# Designing a minibinder against a MerR-type helix-turn-helix domain

Target sequence: MDRNFYRITEFARKASVSVRTLRYYDKLGLLVPKHNQSGHRLYTDEDLIQLQYILSLKFLGFSLKKLKIFLKLMLNIFKND

Starting binder sequence: KKKKFDFDDDDDDDDDDYYIFKAVFLNMSPRNFRLFVKLAKLAIRLGFISKAAALKRLKKRAKKYKDPKFQKLLKKLYKLLQ

The target is an HTH merR-type domain-containing protein from Parageobacillus, possibly just one domain of it, and the binder is an 82-residue minibinder. The site is largely helical and hydrophobic. At the start, the binder's first helix lies against target Q52, L55, S56 and F59, while its second runs from target Y53 toward F70 and M74. The following loop covers target F62, and the third and fourth helices gather around target F59 and L60.

All structures and binding outcomes here come from computational prediction, and none from an assay. Each trial mutates the baseline, meaning the best design so far.

## Trial 1: Positions 4 and 10

The binder changes from K to Q at position 4 and from D to Q at position 10, and the pair is predicted to boost binding. Both lie in the long N-terminal loop, where neither original residue holds a steady target contact. Q4 now packs against target V17 and S18, while Q10 remains free. Removing the positive charge at position 4 may ease the approach to a region rich in arginine and lysine, though the two contributions cannot be separated. Both mutations enter the baseline.

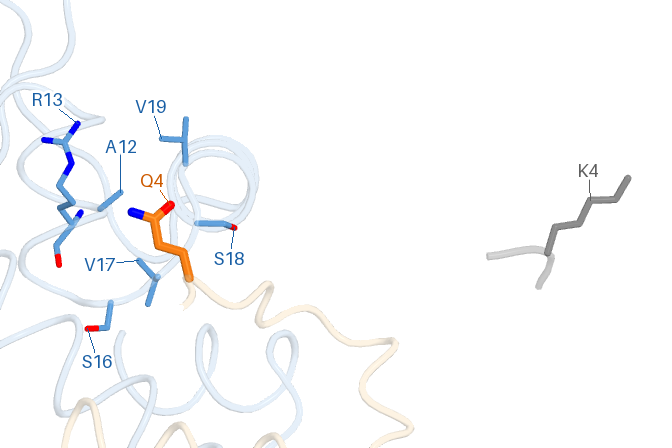
K to Q at position 4 near target V17 and S18, with the old binder laid onto the new pose, the old side chain gray, the new one orange and target residues blue. Here and below, any dashes link polar atoms that lie close in one sampled model; the text counts only contacts that most of the models share.

## Trial 2: Positions 8 and 35

With D to T at position 8 and L to R at position 35, predicted affinity increases. In the loop, D8 rests on target Y24, whereas T8 rests on target R20. In the second helix, R35 keeps the leucine's contact with target Y53, and nearby binder L39 reaches target F78. Arginine can lay its hydrocarbon stem along a ring while leaving its charge in water, which may suit this spot. The gain belongs to the pair, and both are carried forward.

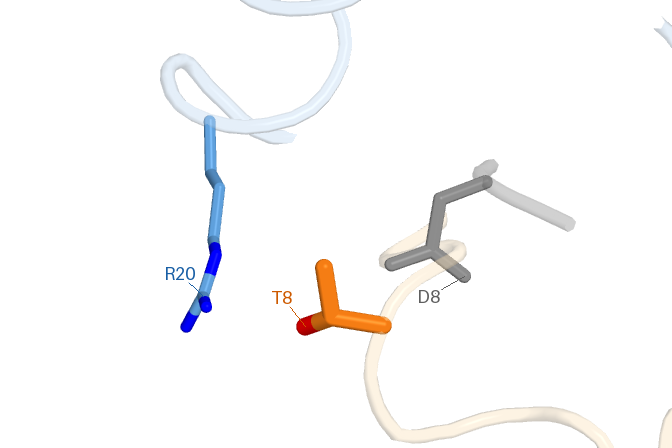
D to T at position 8 beside target R20, with the old binder laid onto the new pose.

## Trial 3: Positions 61 and 77

Combining R to N at position 61 with L to F at position 77 is predicted to diminish binding. In this comparison, neither residue at binder position 61 touches the target steadily, and F77 packs on target F59 just as the leucine does. The losses appear in the second helix, where binder N32 and R35 let go of target Y53 and binder L39 leaves target F78. An indirect shift of the helices is one possible explanation. The baseline is unchanged.

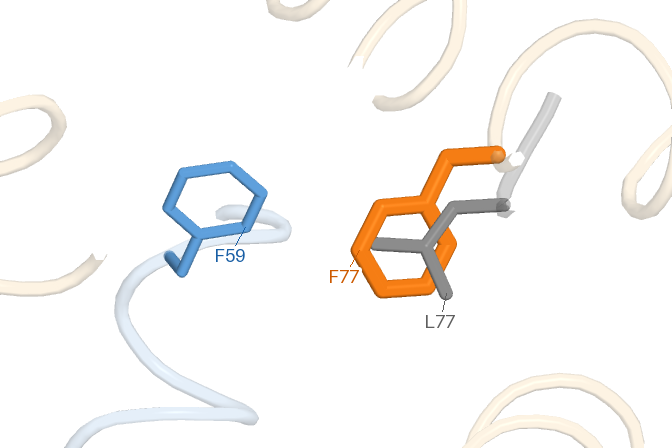
L to F at position 77, shown with target F59.

## Trial 4: Position 21

F to Y at position 21 is predicted to be tolerated. This first-helix phenylalanine has no steady target contact in the current baseline, while the tyrosine packs against target L55 and F59. There seems to be room for the hydroxyl, but the added contact brings no clear benefit, and F21 stays.

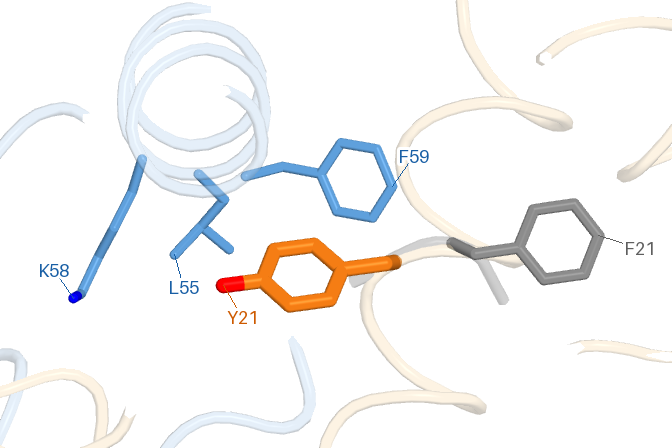
F to Y at position 21 among target L55, K58 and F59.

## Trial 5: Positions 39 and 40

Predicted affinity decreases sharply with L to Y at position 39 and A to N at position 40. Binder L39 spans target Y53, F70, M74 and F78, but the tyrosine retains only Y53. Binder A40 grazes target L57 and L60; the asparagine presses on L60, and binder F36 loses target L57. A rigid ring may fit this hollow poorly, and an amide against leucine finds no side-chain hydrogen-bond partner. Either could contribute, and neither is kept.

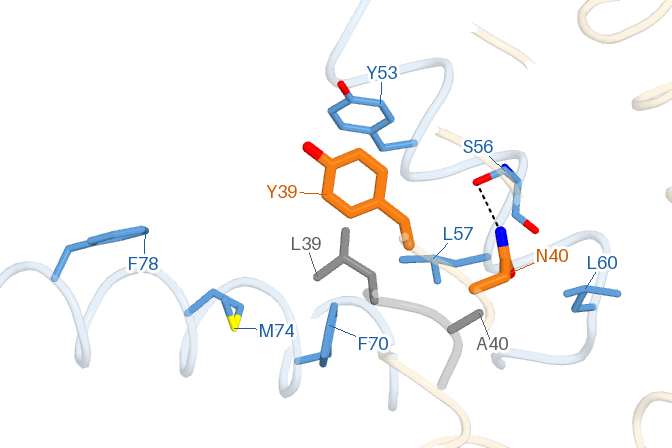
L to Y at position 39 and A to N at position 40, with target Y53, L57, L60, F70, M74 and F78.

## Trial 6: Positions 8 and 36

T to G at position 8, together with F to L at position 36, is predicted to be damaging. The glycine gives up the threonine's contact with target R20 and only brushes the surface. L36 still meets target Y53, S56 and L57 but falls short of L60, and binder F48 loses target L73. A floppier loop or reduced packing could be responsible. The baseline stands.

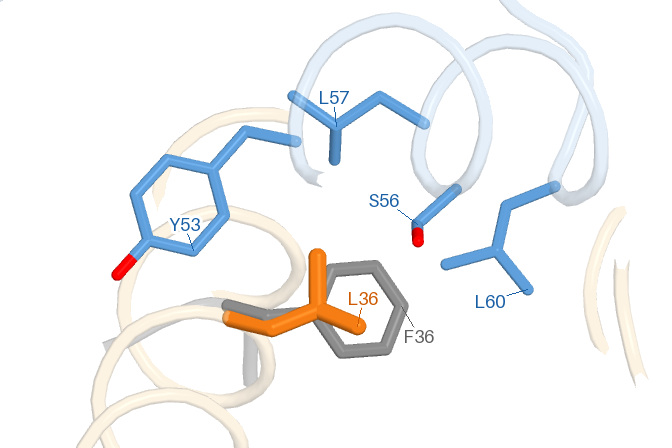
F to L at position 36, facing target Y53, S56, L57 and L60.

## Trial 7: Position 77

L to I at position 77 leaves predicted affinity essentially unchanged. From the fourth helix, the leucine packs on target F59, whereas the isoleucine merely skims F59 and L60. Close contact from this position appears dispensable, perhaps because other binder residues also surround F59. L77 is retained.

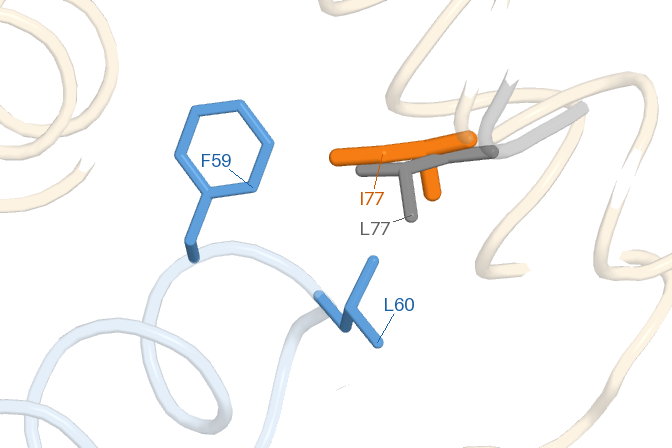
L to I at position 77 near target F59 and L60.

## Trial 8: Position 32

The mutation N to W at position 32 is predicted to be tolerated. Binder N32, in the second helix, forms a hydrogen bond with target Y53. Tryptophan exchanges that bond for packing across target Q52, Y53 and S56. The broader surface may roughly repay the lost polar interaction, and the baseline keeps N32.

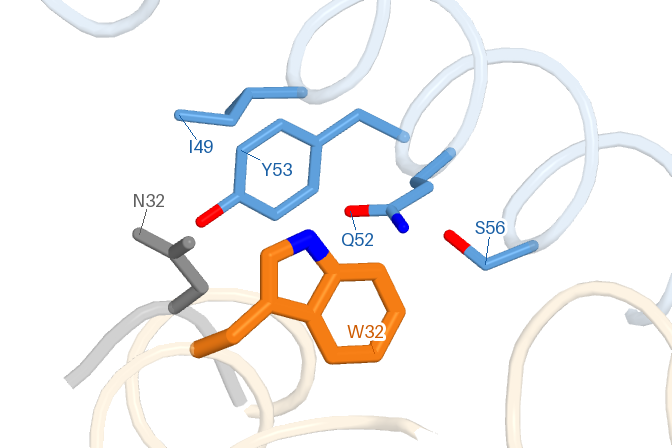
N to W at position 32, with target I49, Q52, Y53 and S56.

## Trial 9: Positions 20 and 54

I to V at position 20 and A to Y at position 54 are together predicted to diminish binding. V20 preserves the contacts with target L55 and F59. Y54, in the third helix, packs on target L60, which the alanine hardly reaches. Meanwhile, binder R57 loses L60 and binder F48 loses target L73. The tyrosine may displace its neighbors, or the shorter valine may pack less snugly. Both are discarded.

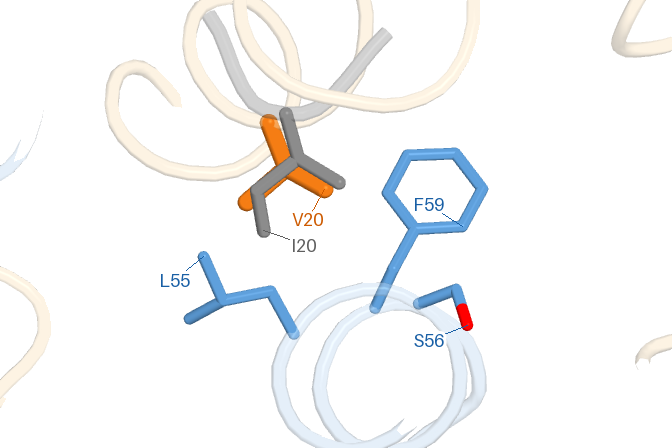
I to V at position 20, against target L55, S56 and F59.

## Trial 10: Positions 7 and 13

When the binder takes F to N at position 7 and D to I at position 13, predicted affinity decreases. F7 packs on target L55, but the asparagine makes no lasting contact, and binder Q4 slips off target V17. Position 13 stays clear of the target in either form. Loss of a hydrophobic anchor for the loop is the likelier cause, although it is not isolated. The baseline remains.

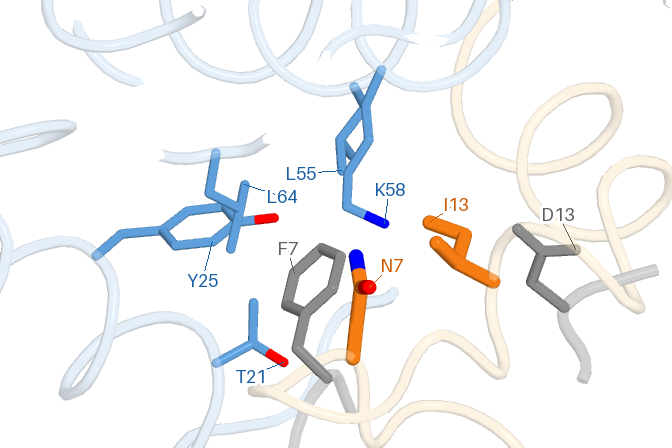
F to N at position 7 and D to I at position 13, with target T21, Y25, L55, K58 and L64.

## Trial 11: Position 6

D to E at position 6 is predicted to have little effect on binding. The aspartate only lightly touches target S18, R20 and T21, while the longer glutamate forms a salt bridge with R20. Exposed ion pairs often yield little, because both partners must give up water and mobility. D6 stays.

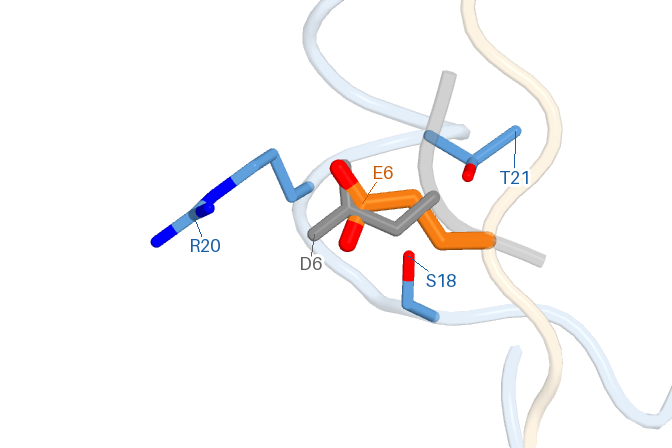
D to E at position 6 beside target S18, R20 and T21.

## Trial 12: Position 32

With N to F at position 32, predicted affinity holds steady. The hydrogen bond to target Y53 gives way to packing on target I49, Q52 and Y53. As with tryptophan, an aromatic face seems a fair substitute for the polar contact, but no improvement on it. N32 remains in the baseline.

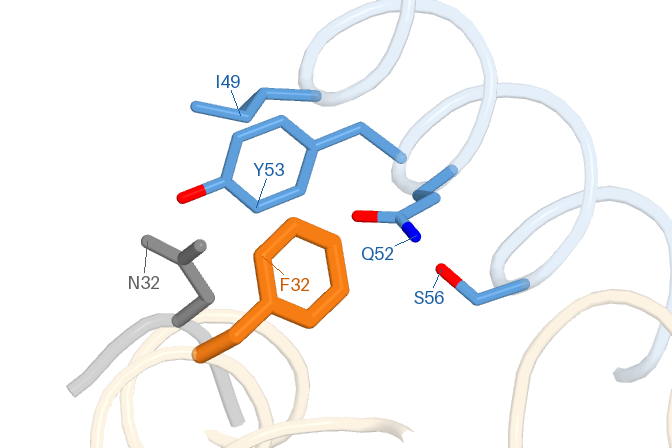
N to F at position 32, shown with target I49, Q52, Y53 and S56.

## Trial 13: Positions 35 and 36

R to K at position 35 and F to A at position 36 are predicted to be tolerated as a pair. Lysine keeps the contact with target Y53. Alanine also touches Y53 but abandons target S56, L57 and L60, while binder Q10 gains a hydrogen bond to target R20. The contacts do not readily explain why removing so much surface costs so little. The result cautions against blaming trial 6 simply on the missing ring. Neither mutation is adopted.

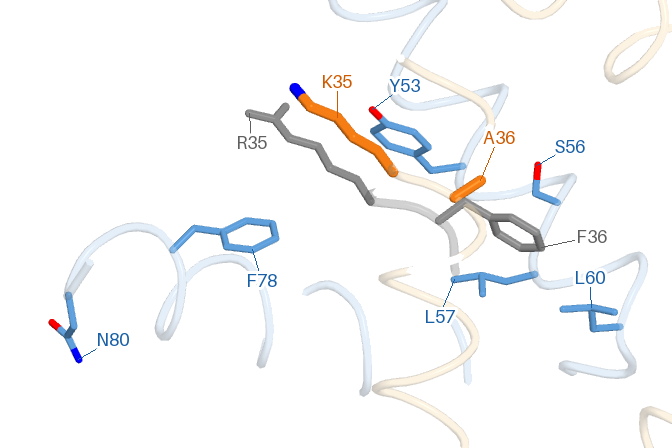
R to K at position 35 and F to A at position 36, with target Y53, S56, L57 and L60.

## Trial 14: Positions 25 and 57

The pairing of F to I at position 25 with R to K at position 57 is predicted to be damaging. Binder F25 lies on target S56 and F59, and isoleucine holds neither. Binder F21 moves onto both, but I20 and V24 in the same helix lose contacts. K57 preserves the hydrogen bond to the target F59 backbone, yet packs on F59 in place of L60 and G61. Either change may loosen the grip on this region, and the baseline is kept.

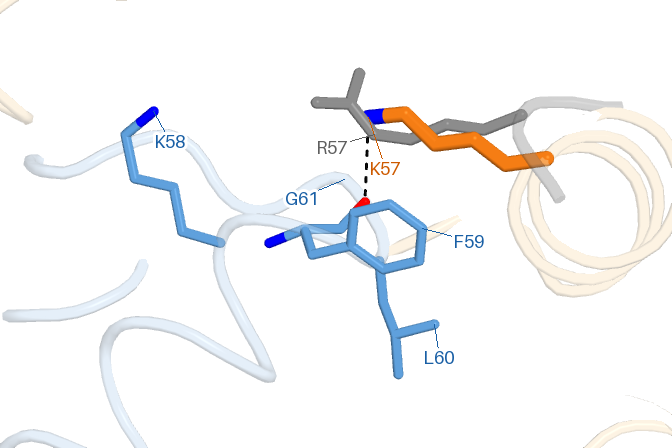
R to K at position 57 near target K58, F59, L60 and G61.

## Trial 15: Positions 5 and 25

F to Y at position 5 with F to D at position 25 is predicted to diminish binding severely. Y5 keeps the backbone pairing with target S18 and extends it to S16. D25, however, loses target S56 and F59, and binder V24 leaves target Q52. Placing a carboxylate where a ring meets a largely nonpolar surface is the more plausible cause, since the charge is costly to bury. Neither mutation goes forward.

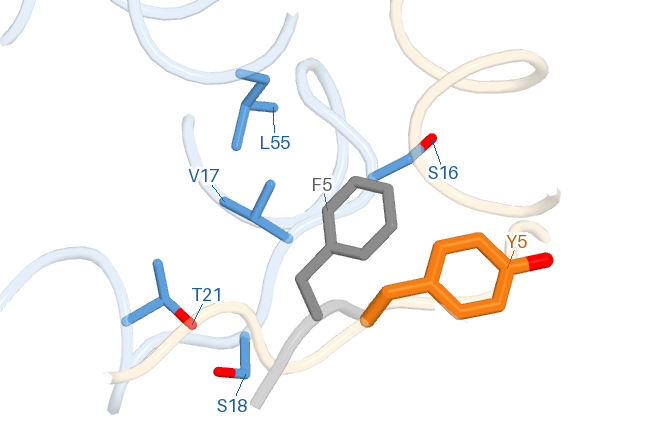
F to Y at position 5, alongside target S16, V17 and S18.

## Trial 16: Positions 8 and 35

Predicted affinity decreases with T to D at position 8 and R to G at position 35. The restored aspartate makes no steady contact, and the glycine scarcely reaches target Y53. The binder shifts its pose, gaining contacts around target F59 and L60 while binder Q4 and F5 release target V17 and S18. Losing the threonine may unsettle the loop, and glycine may weaken the helix. T8 and R35 stay.

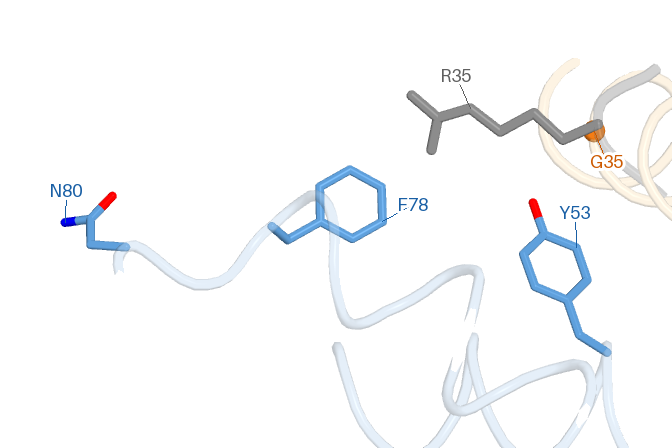
R to G at position 35, with target Y53, F78 and N80.

## Trial 17: Positions 25 and 42

The mutations F to S at position 25 and L to F at position 42 are predicted to be damaging. F42 broadens the leucine's contact with target M74 to include target F70 and I77. Serine, though, loses target S56 and F59. Binder F21 again moves onto them, while binder D17 and I20 leave F59. The pattern suggests that a neighboring ring cannot stand in for F25, although F42 may share the cost. The baseline is unchanged.

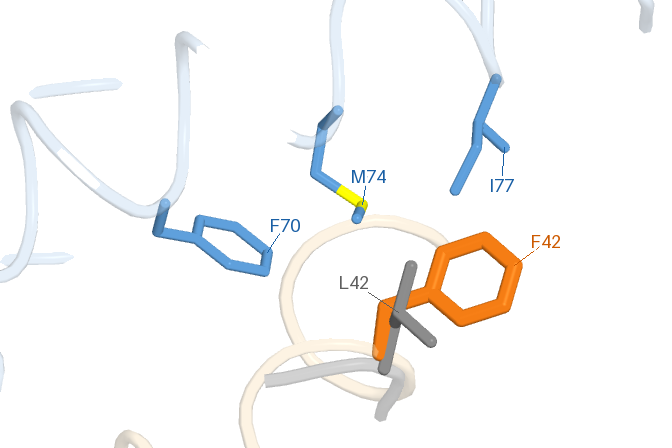
L to F at position 42, against target F70, M74 and I77.

## Trial 18: Position 43

A to G at position 43 is predicted to be advantageous. The alanine, in the second helix, packs on target F62 and F70, while glycine makes only glancing contact with them. Binder L39, one turn away, gains target L57. Glycine usually costs helix stability, but removing the methyl group may let this helix settle closer to the target. G43 joins the baseline.

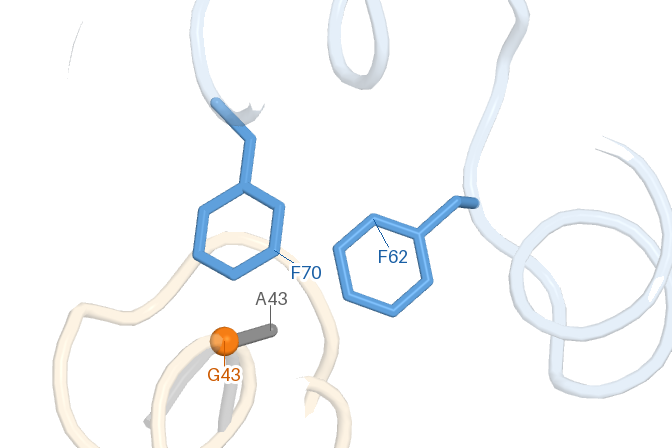
A to G at position 43, facing target F62 and F70.

## Trial 19: Positions 21 and 25

With F to Y at position 21 and F to L at position 25, predicted affinity decreases. Y21 again packs on target L55 and F59. L25 keeps F59 but loses target S56, and the loop gives up contacts with target R13 and T21. Because Y21 alone is neutral on an earlier baseline, the leucine is the likelier cause, suggesting that hydrophobicity cannot replace the ring's shape and reach. Both are set aside.

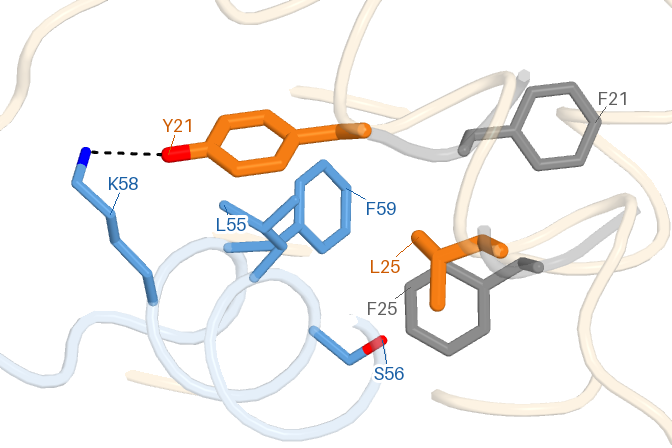
F to Y at position 21 and F to L at position 25, with target L55, S56, K58 and F59.

## The final design

The best design comes from trial 18 and carries Q4, T8, Q10, R35 and G43. Its predicted binding is far better than that of the starting binder, and its interface is modelled with confidence.

Final binder sequence: KKKQFDFTDQDDDDDDDYYIFKAVFLNMSPRNFRRFVKLAKLGIRLGFISKAAALKRLKKRAKKYKDPKFQKLLKKLYKLLQ

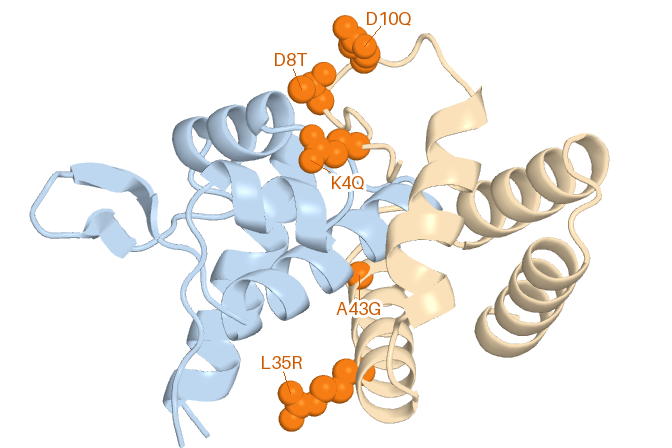
The whole final complex, with the target pale blue, the binder pale orange and side chains that differ from the start as orange spheres.

## What the target wants from a binder

The predictions favor a hydrophobic grip around target F59 and L60, supplied by binder I20, F25, I49 and the last two helices, with binder R57 hydrogen-bonding to the F59 backbone. Phenylalanine is preferred at binder position 25: every design replacing it fares worse, although each also carries another mutation.

Along the second helix, the models favor leucine at position 39 against target Y53, L57, F70 and M74, and glycine at position 43 opposite target F62 and F70, which binder F48 also covers. Beside target Y53, position 35 suits a long basic side chain, and position 32 accepts asparagine or an aromatic residue. Position 36 can shrink to alanine, at least alongside K35.

The binder's N-terminal loop provides a further attachment, with F5 pairing through its backbone to target S16 and S18, and F7 packing on target V17 and L55. The favored loop also has an acid at position 6 near target R20, and the neutral polar residues Q4, T8 and Q10.

The predictions argue most strongly against an acid at position 25 and against Y39 combined with N40, and they also disfavor designs lacking F7 or T8. Extra contacts alone are a poor guide: added packing or a new salt bridge can leave predicted affinity unchanged, while removing one methyl group can increase it.